# An antibody Fv at the tryptophan face of a cyclophilin-like domain

A tryptophan at the end of a strand was the landmark of this site, with a tyrosine and a second tryptophan nearby and several serines around them. The target was a bacterial cyclophilin TM1367-like domain-containing protein, and the binder was an antibody Fv. All structures and binding effects described here were computed, and none came from measurement.

Target sequence: MKTITMTTGAQTFEIELYDNPSAKALRQALPMDLSMSRWGGEYYGSISRRIPVHSEMTSWFKEGEVALWPDGNAFCIFFGPTPVSTDSRPKMASPGVPLGRIVRGSLEDLDAMGGSIRLTLT

Starting Fv: VH: QVQLQQWGAGLLKPSETLSLTCGVYGEPLKLYRWSWVRQPPGKRLEWIGEIDYSGRTNYHPSLKSRVTISLDMSKNQFSLNLTSVTAADTAVYFCARILPFFGQRMDPWGQGTLVTVSS VL: DIQMTQSPSFVSASVGDRVTITCRASQGISDLLAWYQQKPGKAPKLVIYAASRLQSGVPSRFSGSGSGTEFTLTISSLQPEDFATYYCQHNFLGSSFGQGTKLEIK

Here is the predicted structure of the unmutated complex.
């Protein structure tokens, strides 16, 4: 089990990474600081280092999932429906790679945050 | 193609409320964030604030006490109210769409509205 | 507040010249920087986004570079229609614009 830490402000989250090549590549690029923008029930932020896409992609995600968005080379965090969702599930703007899930930390705290956040992955 | 058109009164007296509306054509408000920016004569562009489809706002700290940005989803419009205007609020006011992907940026912009606050 | 400082404030140049304009952020903003062109009486027009990505329909003589706190806009061979005022903008933790760089014909 591969777990990484996400911190933003005073909040700390733990993320369990899936066993796939893109998640491995993300872990190998850590630590990183990300500037994240809000898009409904999602935060997303560009990764300065290119993360290769070697895994199966999907557009629909679960609350608490984190993902790679290849079109923007972005790290994404889902905690509710996004502007393109057609039901209560988070939907990415175009297909992306599931990277893992939050296993510790409050999704309600993420939802309470503003339009932009700075976070660190370690 | 998305187009933004703006309207509202262009001449105000001190202490009045500036009220501008931006109509969005060609796409629903839901997909993006929406912003107001102003430009005093001969000076730099000044971001006023923005609103997302759920009604979350973010305002420039110097204007926060006087600014309200609102959505009207049924008309596909968003608006700016700036209370207690003074001559310092004389500027061309622009609405703009904030695109959320590939780095945030403003595209397109409305045509601009000159608002003059008489002394 | 993240402050954006452009230099130079004015450029006097001839058609065909190479022009470089710089923008400095008071804090790191990653690549969250855009460049706009504005002609008198008109709304700004997006030229570059994400520091280095060229907006659709903008000529390839325009390019952008930089990350963190230092950014440049370059026009490789100036054309008559390029005389305008150029603004950089960050869009992280709110938004702010540089003071502008006016590019004038020599």
């Amino acid at each position: 089990m591969k777990t990484i830490t996400m911190t933003t402000g005073a909040q700390t989250f733990e993320i369990e990474l899936y066993d796939n090549p893109s998640a491995k590549a993300l872990r190998q690029a850590l630590p990183m600081d990300l500037s994240m923008s809000r898009w409904g029930g999602e935060y997303y932020g560009s990764i300065s280092r290119r993360i290769p896409v070697h895994s199966e992609m999907t557009s629909w995600f679960k609350e608490g999932e984190v993902a790679l968005w290849p079109d923007g080379n972005a790290f994404c965090i889902f905690f509710g429906p996004t502007p393109v969702s057609t039901d209560s599930r988070p939907k990415m703007a175009s297909p992306g790679v599931p990277l893992g899930r939050i296993v510790r930390g409050s999704l309600e705290d993420l939802d309470a945050m503003g339009g932009s956040i700075r976070l660190t992955l370690t | 193609q998305v187009q933004l058109q703006q309207w509202g009164a262009g001449l105000l007296k001190p202490s009045e409320t500036l009220s501008l509306t931006c109509g969005v054509y060609g796409e629903p408000l839901k997909l993006y964030r929406w912003s107001w920016v102003r430009q005093p004569p001969g000076k730099r562009l000044e971001w006023i604030g923005e609103i997302d489809y759920s009604g979350r706002t973010n305002y420039h700290p110097s204007l926060k006490s006087r600014v309200t940005i609102s959505l009207d989803m049924s008309k596909n419009q968003f608006s700016l109210n700036l209370t207690s205007v003074t001559a310092a609020d004389t500027a061309v006011y622009f609405c703009a769409r904030i695109l959320p992907f590939f780095g945030q940026r403003m595209d397109p912009w409305g045509q601009g509205t000159l608002v003059t606050v008489s002394s | 507040d993240i402050q954006m400082t452009q230099s130079p404030s004015f450029v006097s140049a001839s058609v065909g010249d190479r022009v470089t304009i710089t923008c400095r952020a008071s804090q790191g903003i990653s690549d969250l920087l855009a460049w706009y062109q504005q002609k008198p009486g008109k709304a700004p027009k997006l030229v570059i986004y994400a520091a280095s990505r060229l907006q659709s329909g903008v000529p390839s003589r325009f390019s952008g570079s930089g990350s963190g706190t230092e950014f440049t806009l370059t026009i490789s061979s100036l054309q008559p229609e390029d005389f305008a005022t150029y603004y950089c903008q960050h869009n992280f933790l709110g938004s702010s614009f540089g003071q502008g760089t006016k590019l004038e014909i020599k």

Residues were numbered sequentially along each chain, without an antibody numbering scheme. Binder residues are marked heavy or light. Each variant carried one mutation and was compared with the template, the best design up to that point.

## The heavy loops at target W39 and P83

What heavy P100R did, basically, was reduce predicted binding. In the template, this CDR-H3 proline packed against target W39. With arginine, the Fv had no reliable modelled pose, so no new contacts could be read. Proline offers a compact nonpolar ring to a tryptophan and also restrains its own loop. A long, charged side chain probably gave up both advantages.

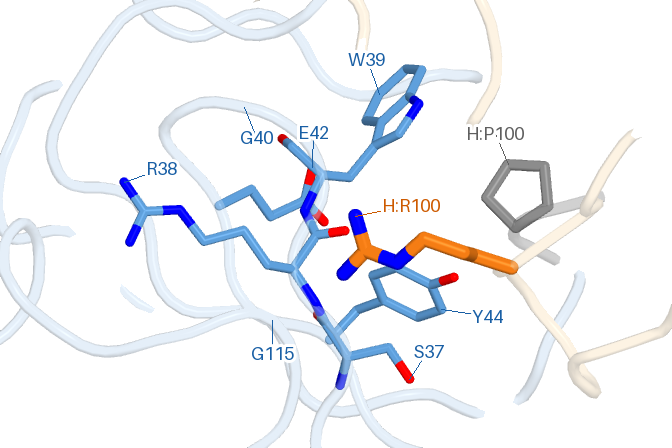
Heavy P100R laid onto the template's pose near target R38, W39 and Y44, with the old side chain in gray, the new one in orange and target residues in blue. These views use one predicted model apiece and draw its polar contacts as dashes; some don't hold up in repeat predictions, and the text doesn't count them.

For the heavy K30R variant, the predicted affinity declined. The CDR-H1 lysine had rested against target P83 and hydrogen-bonded to its backbone, whereas the arginine variant could not be placed with confidence. Both side chains are positive, so charge alone did not account for the result. The broad, flat tip of arginine may have fitted this target loop less well than the slim lysine.

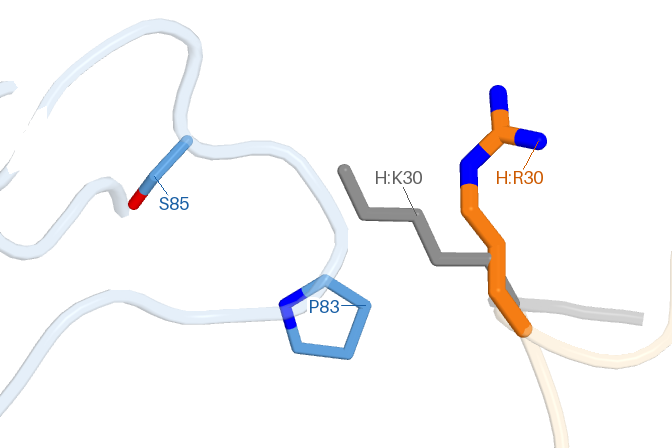
Heavy K30R beside target P83 and S85.

## The light loops along the target strands

Binding-wise, the light F92I variant was predicted to be impaired. The CDR-L3 phenylalanine had lain across target S35, S116, I117 and R118, and isoleucine left the pose uncertain. A flat ring can cover a stretch of strand surface, including the nonpolar stem of an arginine. The shorter, branched isoleucine probably could not span the same patch.

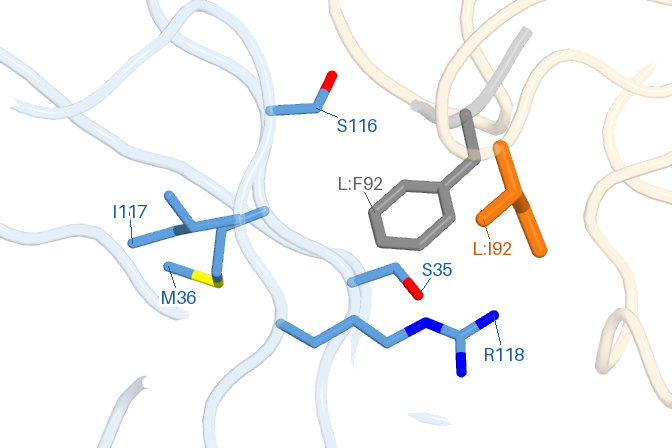
Light F92I with target S35, M36, S116, I117 and R118.

With light L32Q, the binder was modelled as holding the target less firmly. The CDR-L1 leucine had only grazed target S35, yet glutamine yielded no dependable pose. So small a contact hardly explained the loss. One possibility was that a nonpolar side chain here helped support the neighbouring binder loops, a job less suited to a polar amide.

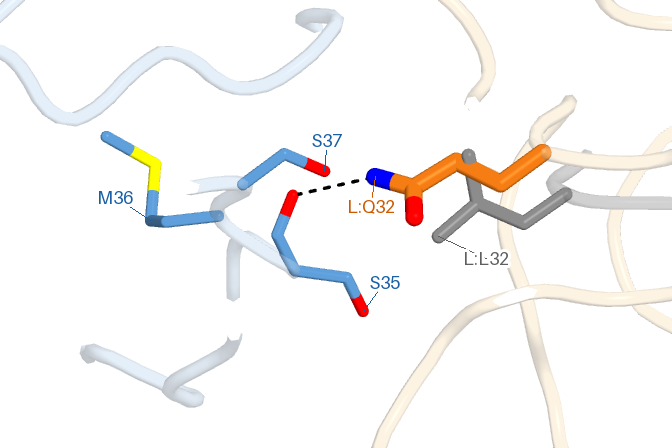
Light L32Q near target S35, M36 and S37.

Light L32I in the binder was expected to raise affinity for the target. Isoleucine brushed target S35 as lightly as leucine had, but in CDR-L3 the backbone of light L93 gained a hydrogen bond to target S116. The benefit therefore seemed indirect: a side chain that stayed nonpolar but branched closer to the backbone may have settled the adjacent loop against the strand. This variant became the template.

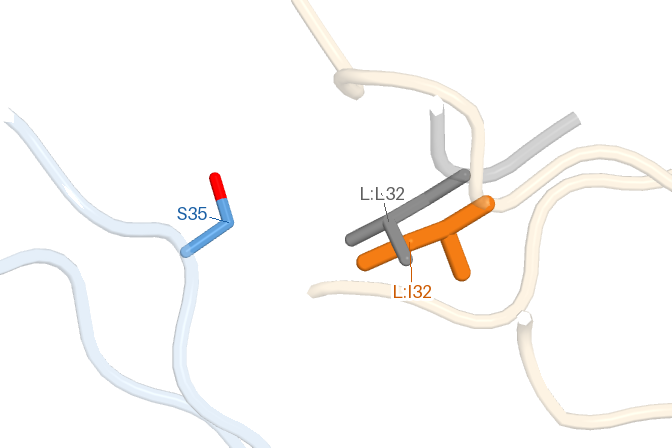
Light L32I next to target S35.

Light G28Y on the target: probable impairment, and a large one. The CDR-L1 glycine had used its backbone to hydrogen-bond with target R118. With tyrosine, no convincing arrangement of the complex emerged. Glycine permits a close approach and backbone angles that other residues resist, so the bulky ring may have crowded the target or reshaped the loop.

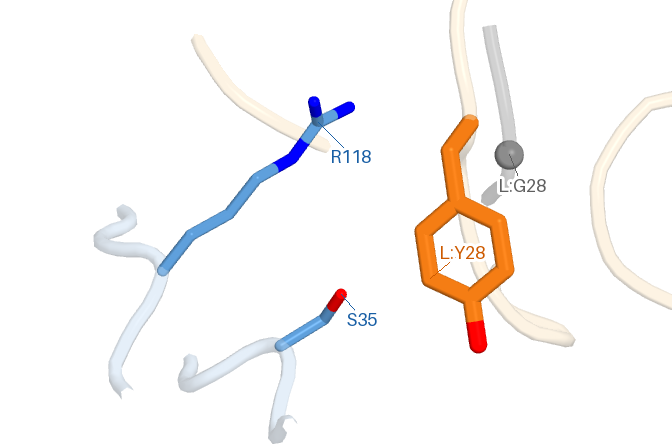
Light G28Y with target S35 and R118.

## The CDR3 loops across the centre of the site

What heavy Q104N did, basically, was boost predicted binding. The CDR-H3 glutamine had hydrogen-bonded to target S37. Asparagine kept that bond and added another to target Y44. The amide was the same but its tether was one carbon shorter, which apparently placed it within reach of both partners and may also have left less flexibility to lose on binding. The mutation joined light L32I in the template.

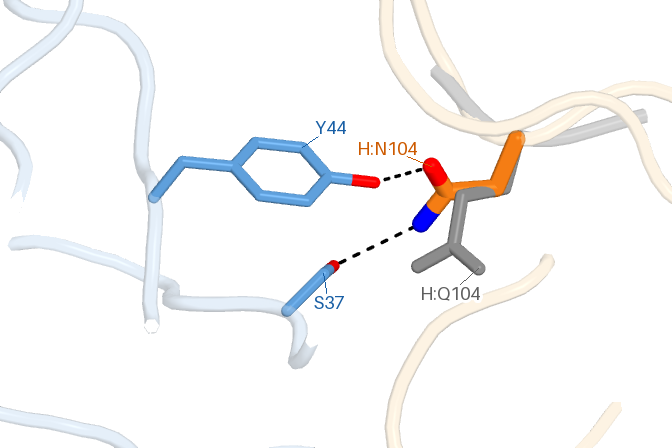
Heavy Q104N with target S37 and Y44.

For the heavy F101L variant, the predicted affinity fell sharply. At this stage the CDR-H3 phenylalanine nestled among target W39, Y44, W69 and A93, and its backbone hydrogen-bonded to Y44. Leucine retained only the packing with Y44 and W69. Across the interface, light F92 also lost contact with target I117. Leucine was nonpolar but evidently too small, or the wrong shape, for this aromatic pocket, and the distant loss suggested that the whole Fv had shifted a little.

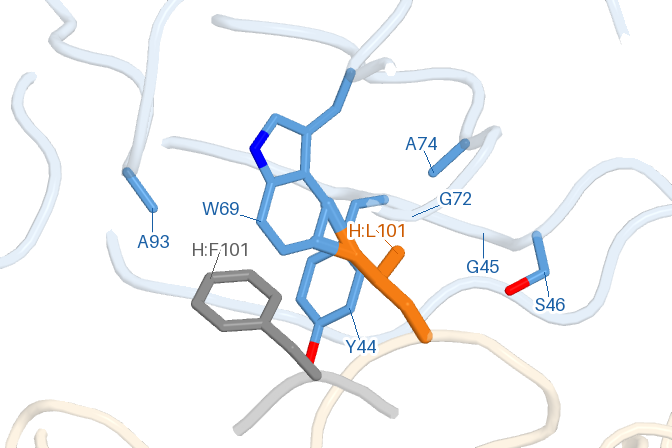
Heavy F101L among target Y44, S46, W69 and A93.

Binding-wise, the light F92W variant was predicted to be severely impaired. In the current template, the phenylalanine covered target M36 as well as S35, S116, I117 and R118. The tryptophan variant had no trustworthy pose. Its double ring was probably too large for the space against these strands. Together with the isoleucine result, this pointed to a need for a particular size and shape, beyond being nonpolar or aromatic.

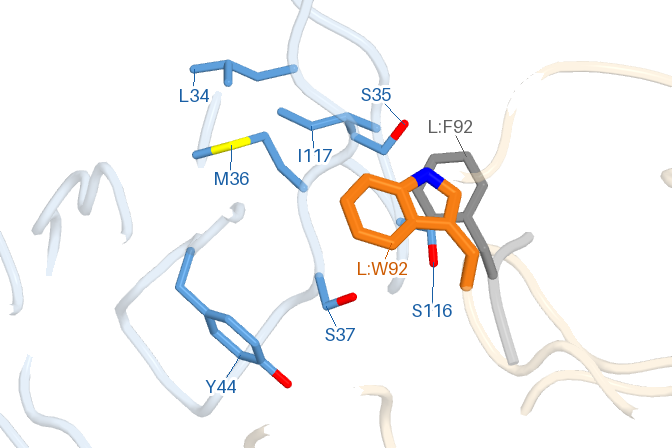
Light F92W laid onto the template's pose near target S35, M36, S116 and I117.

With heavy L99V, the binder was modelled as holding the target more firmly. Neither leucine nor valine made a lasting contact with the target, so the contacts did not explain the gain. The position lay in CDR-H3 just before heavy P100, F101 and F102, and a smaller, beta-branched residue might have helped that segment hold its bound shape. The valine was carried forward with the two earlier mutations.

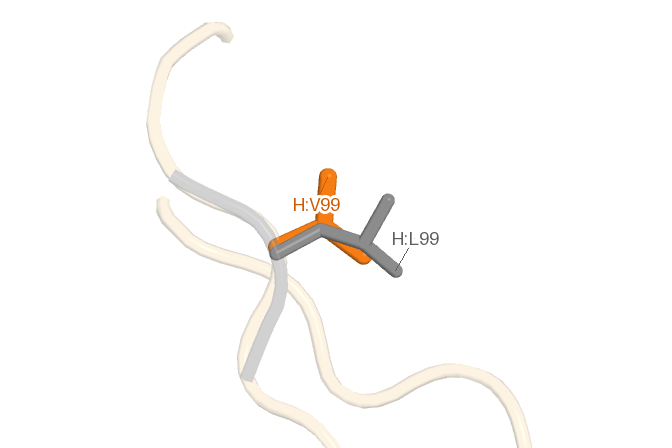
Heavy L99V, with no target residue close enough to be drawn.

## Around target Y44, W69 and I117

Heavy N104Q in the binder was expected to lower affinity for the target substantially. This restored the original glutamine in a template that now held heavy V99. The hydrogen bond to target S37 survived, but the one to target Y44 disappeared, as did a bond between light D31 and target S46. The backbone of heavy P100 picked up a bond to Y44, which evidently did not compensate. The comparison had now run in both directions, and each time it favored the shorter amide.

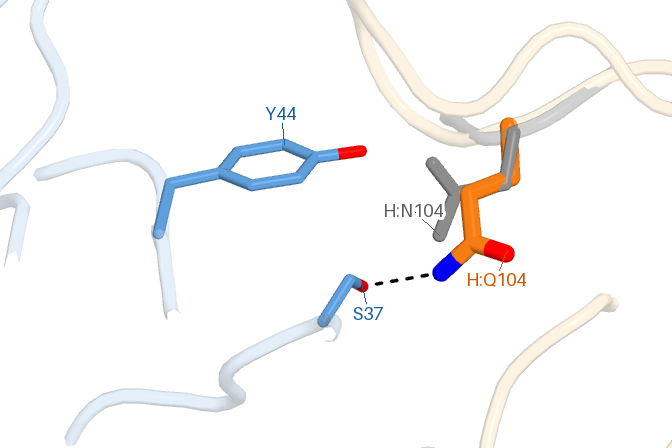
Heavy N104Q with target S37 and Y44.

Heavy F101M on the target: probable impairment. Methionine preserved the backbone hydrogen bond to target Y44 and the packing with Y44, W69 and A93, but lost the phenylalanine's contact with target W39. Its longer, flexible side chain seemed to fill the pocket better than leucine had, in line with a milder predicted loss, although the two were tested on different templates. Neither reached W39, which suggested that the ring was needed to span the pocket.

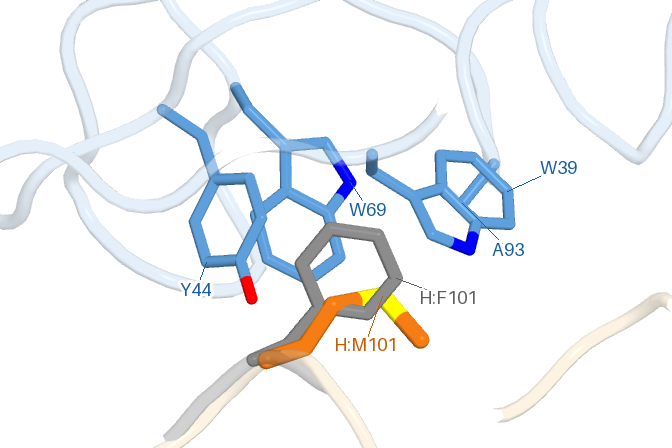
Heavy F101M among target W39, Y44, W69 and A93.

What light F92W did, when tried on the template containing heavy V99, was again to reduce predicted binding steeply. The phenylalanine's contacts with target S35, M36, S116, I117 and R118 gave way to a complex with no well-defined pose. The change in the heavy chain had apparently made no more room for the larger ring.

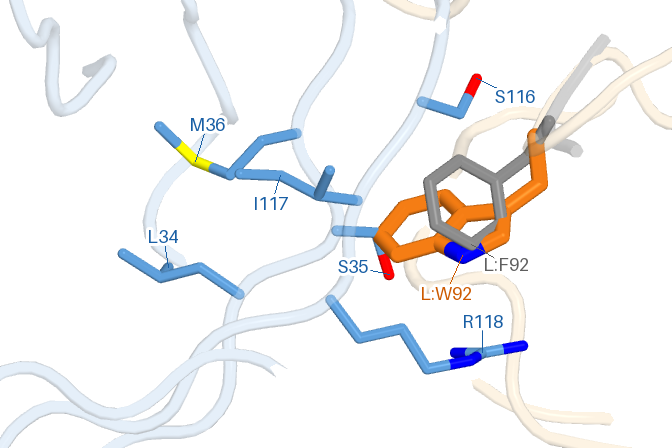
Light F92W laid onto the template's pose near target S35, M36, S116, I117 and R118.

For the heavy F102W variant, the predicted affinity held roughly steady. The CDR-H3 phenylalanine had leaned on target W69, D71 and G72, and tryptophan kept the first two contacts while losing G72. This position seemed to have space for a larger ring, but the added surface found no new partner. The template kept its phenylalanine.

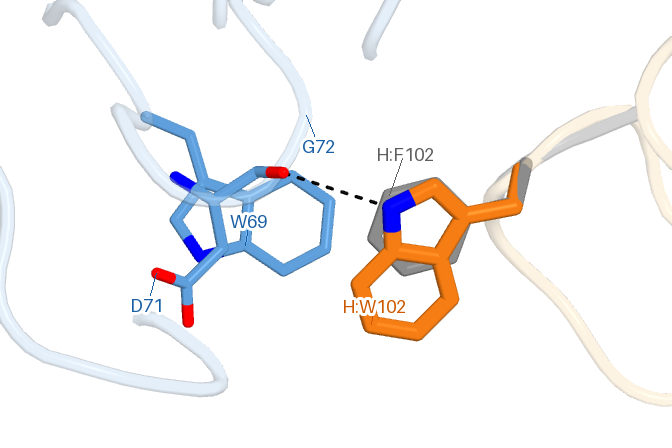
Heavy F102W against target W69, D71 and G72.

## The whole interface

The best design combined light L32I, heavy Q104N and heavy L99V. It was predicted to bind far better than the starting Fv, and its modelled interface was a confident one.

Final Fv: VH: QVQLQQWGAGLLKPSETLSLTCGVYGEPLKLYRWSWVRQPPGKRLEWIGEIDYSGRTNYHPSLKSRVTISLDMSKNQFSLNLTSVTAADTAVYFCARIVPFFGNRMDPWGQGTLVTVSS VL: DIQMTQSPSFVSASVGDRVTITCRASQGISDILAWYQQKPGKAPKLVIYAASRLQSGVPSRFSGSGSGTEFTLTISSLQPEDFATYYCQHNFLGSSFGQGTKLEIK

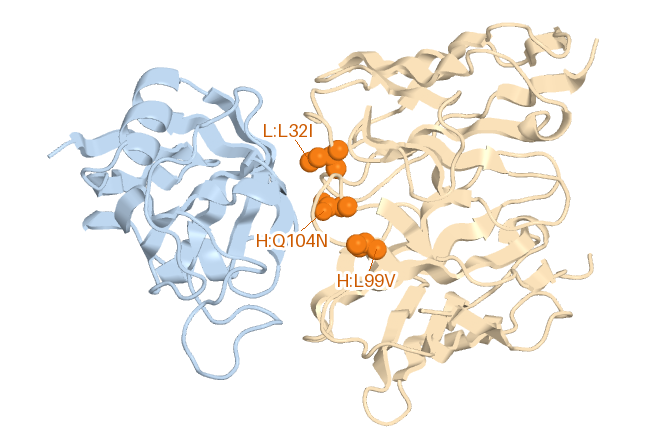
The final complex, with the target in pale blue, the binder in pale orange and side chains that differ from the start as orange spheres.

At the centre of the site, the predictions favored a phenylalanine at heavy 101, spanning target W39, Y44, W69 and A93. They also favored a compact proline at heavy 100 against W39 and a short amide at heavy 104 bridging target S37 and Y44. Heavy 102 accepted either aromatic ring tried. At the target P83 loop, lysine was preferred to arginine at heavy 30, with the unvaried heavy L31 and Y53 packing alongside.

On the light side, the predictions favored phenylalanine at light 92 over the target S35–M36 and S116–R118 strands, and glycine at light 28 beside target R118. Hydrogen bonds from light Q27, D31 and L93 to target R118, S46 and S116, respectively, completed that surface. Where there was little or no direct contact, beta-branched nonpolar residues did best: isoleucine at light 32 and valine at heavy 99.

The changes to avoid, by these predictions, were nonaromatic replacements at heavy 101, a smaller or larger side chain at light 92, bulk at light 28, arginine at heavy 30 or 100, and glutamine at light 32 or heavy 104. Overall, the modelled target favored closely fitted rings and a polar side chain of just the length to reach two partners.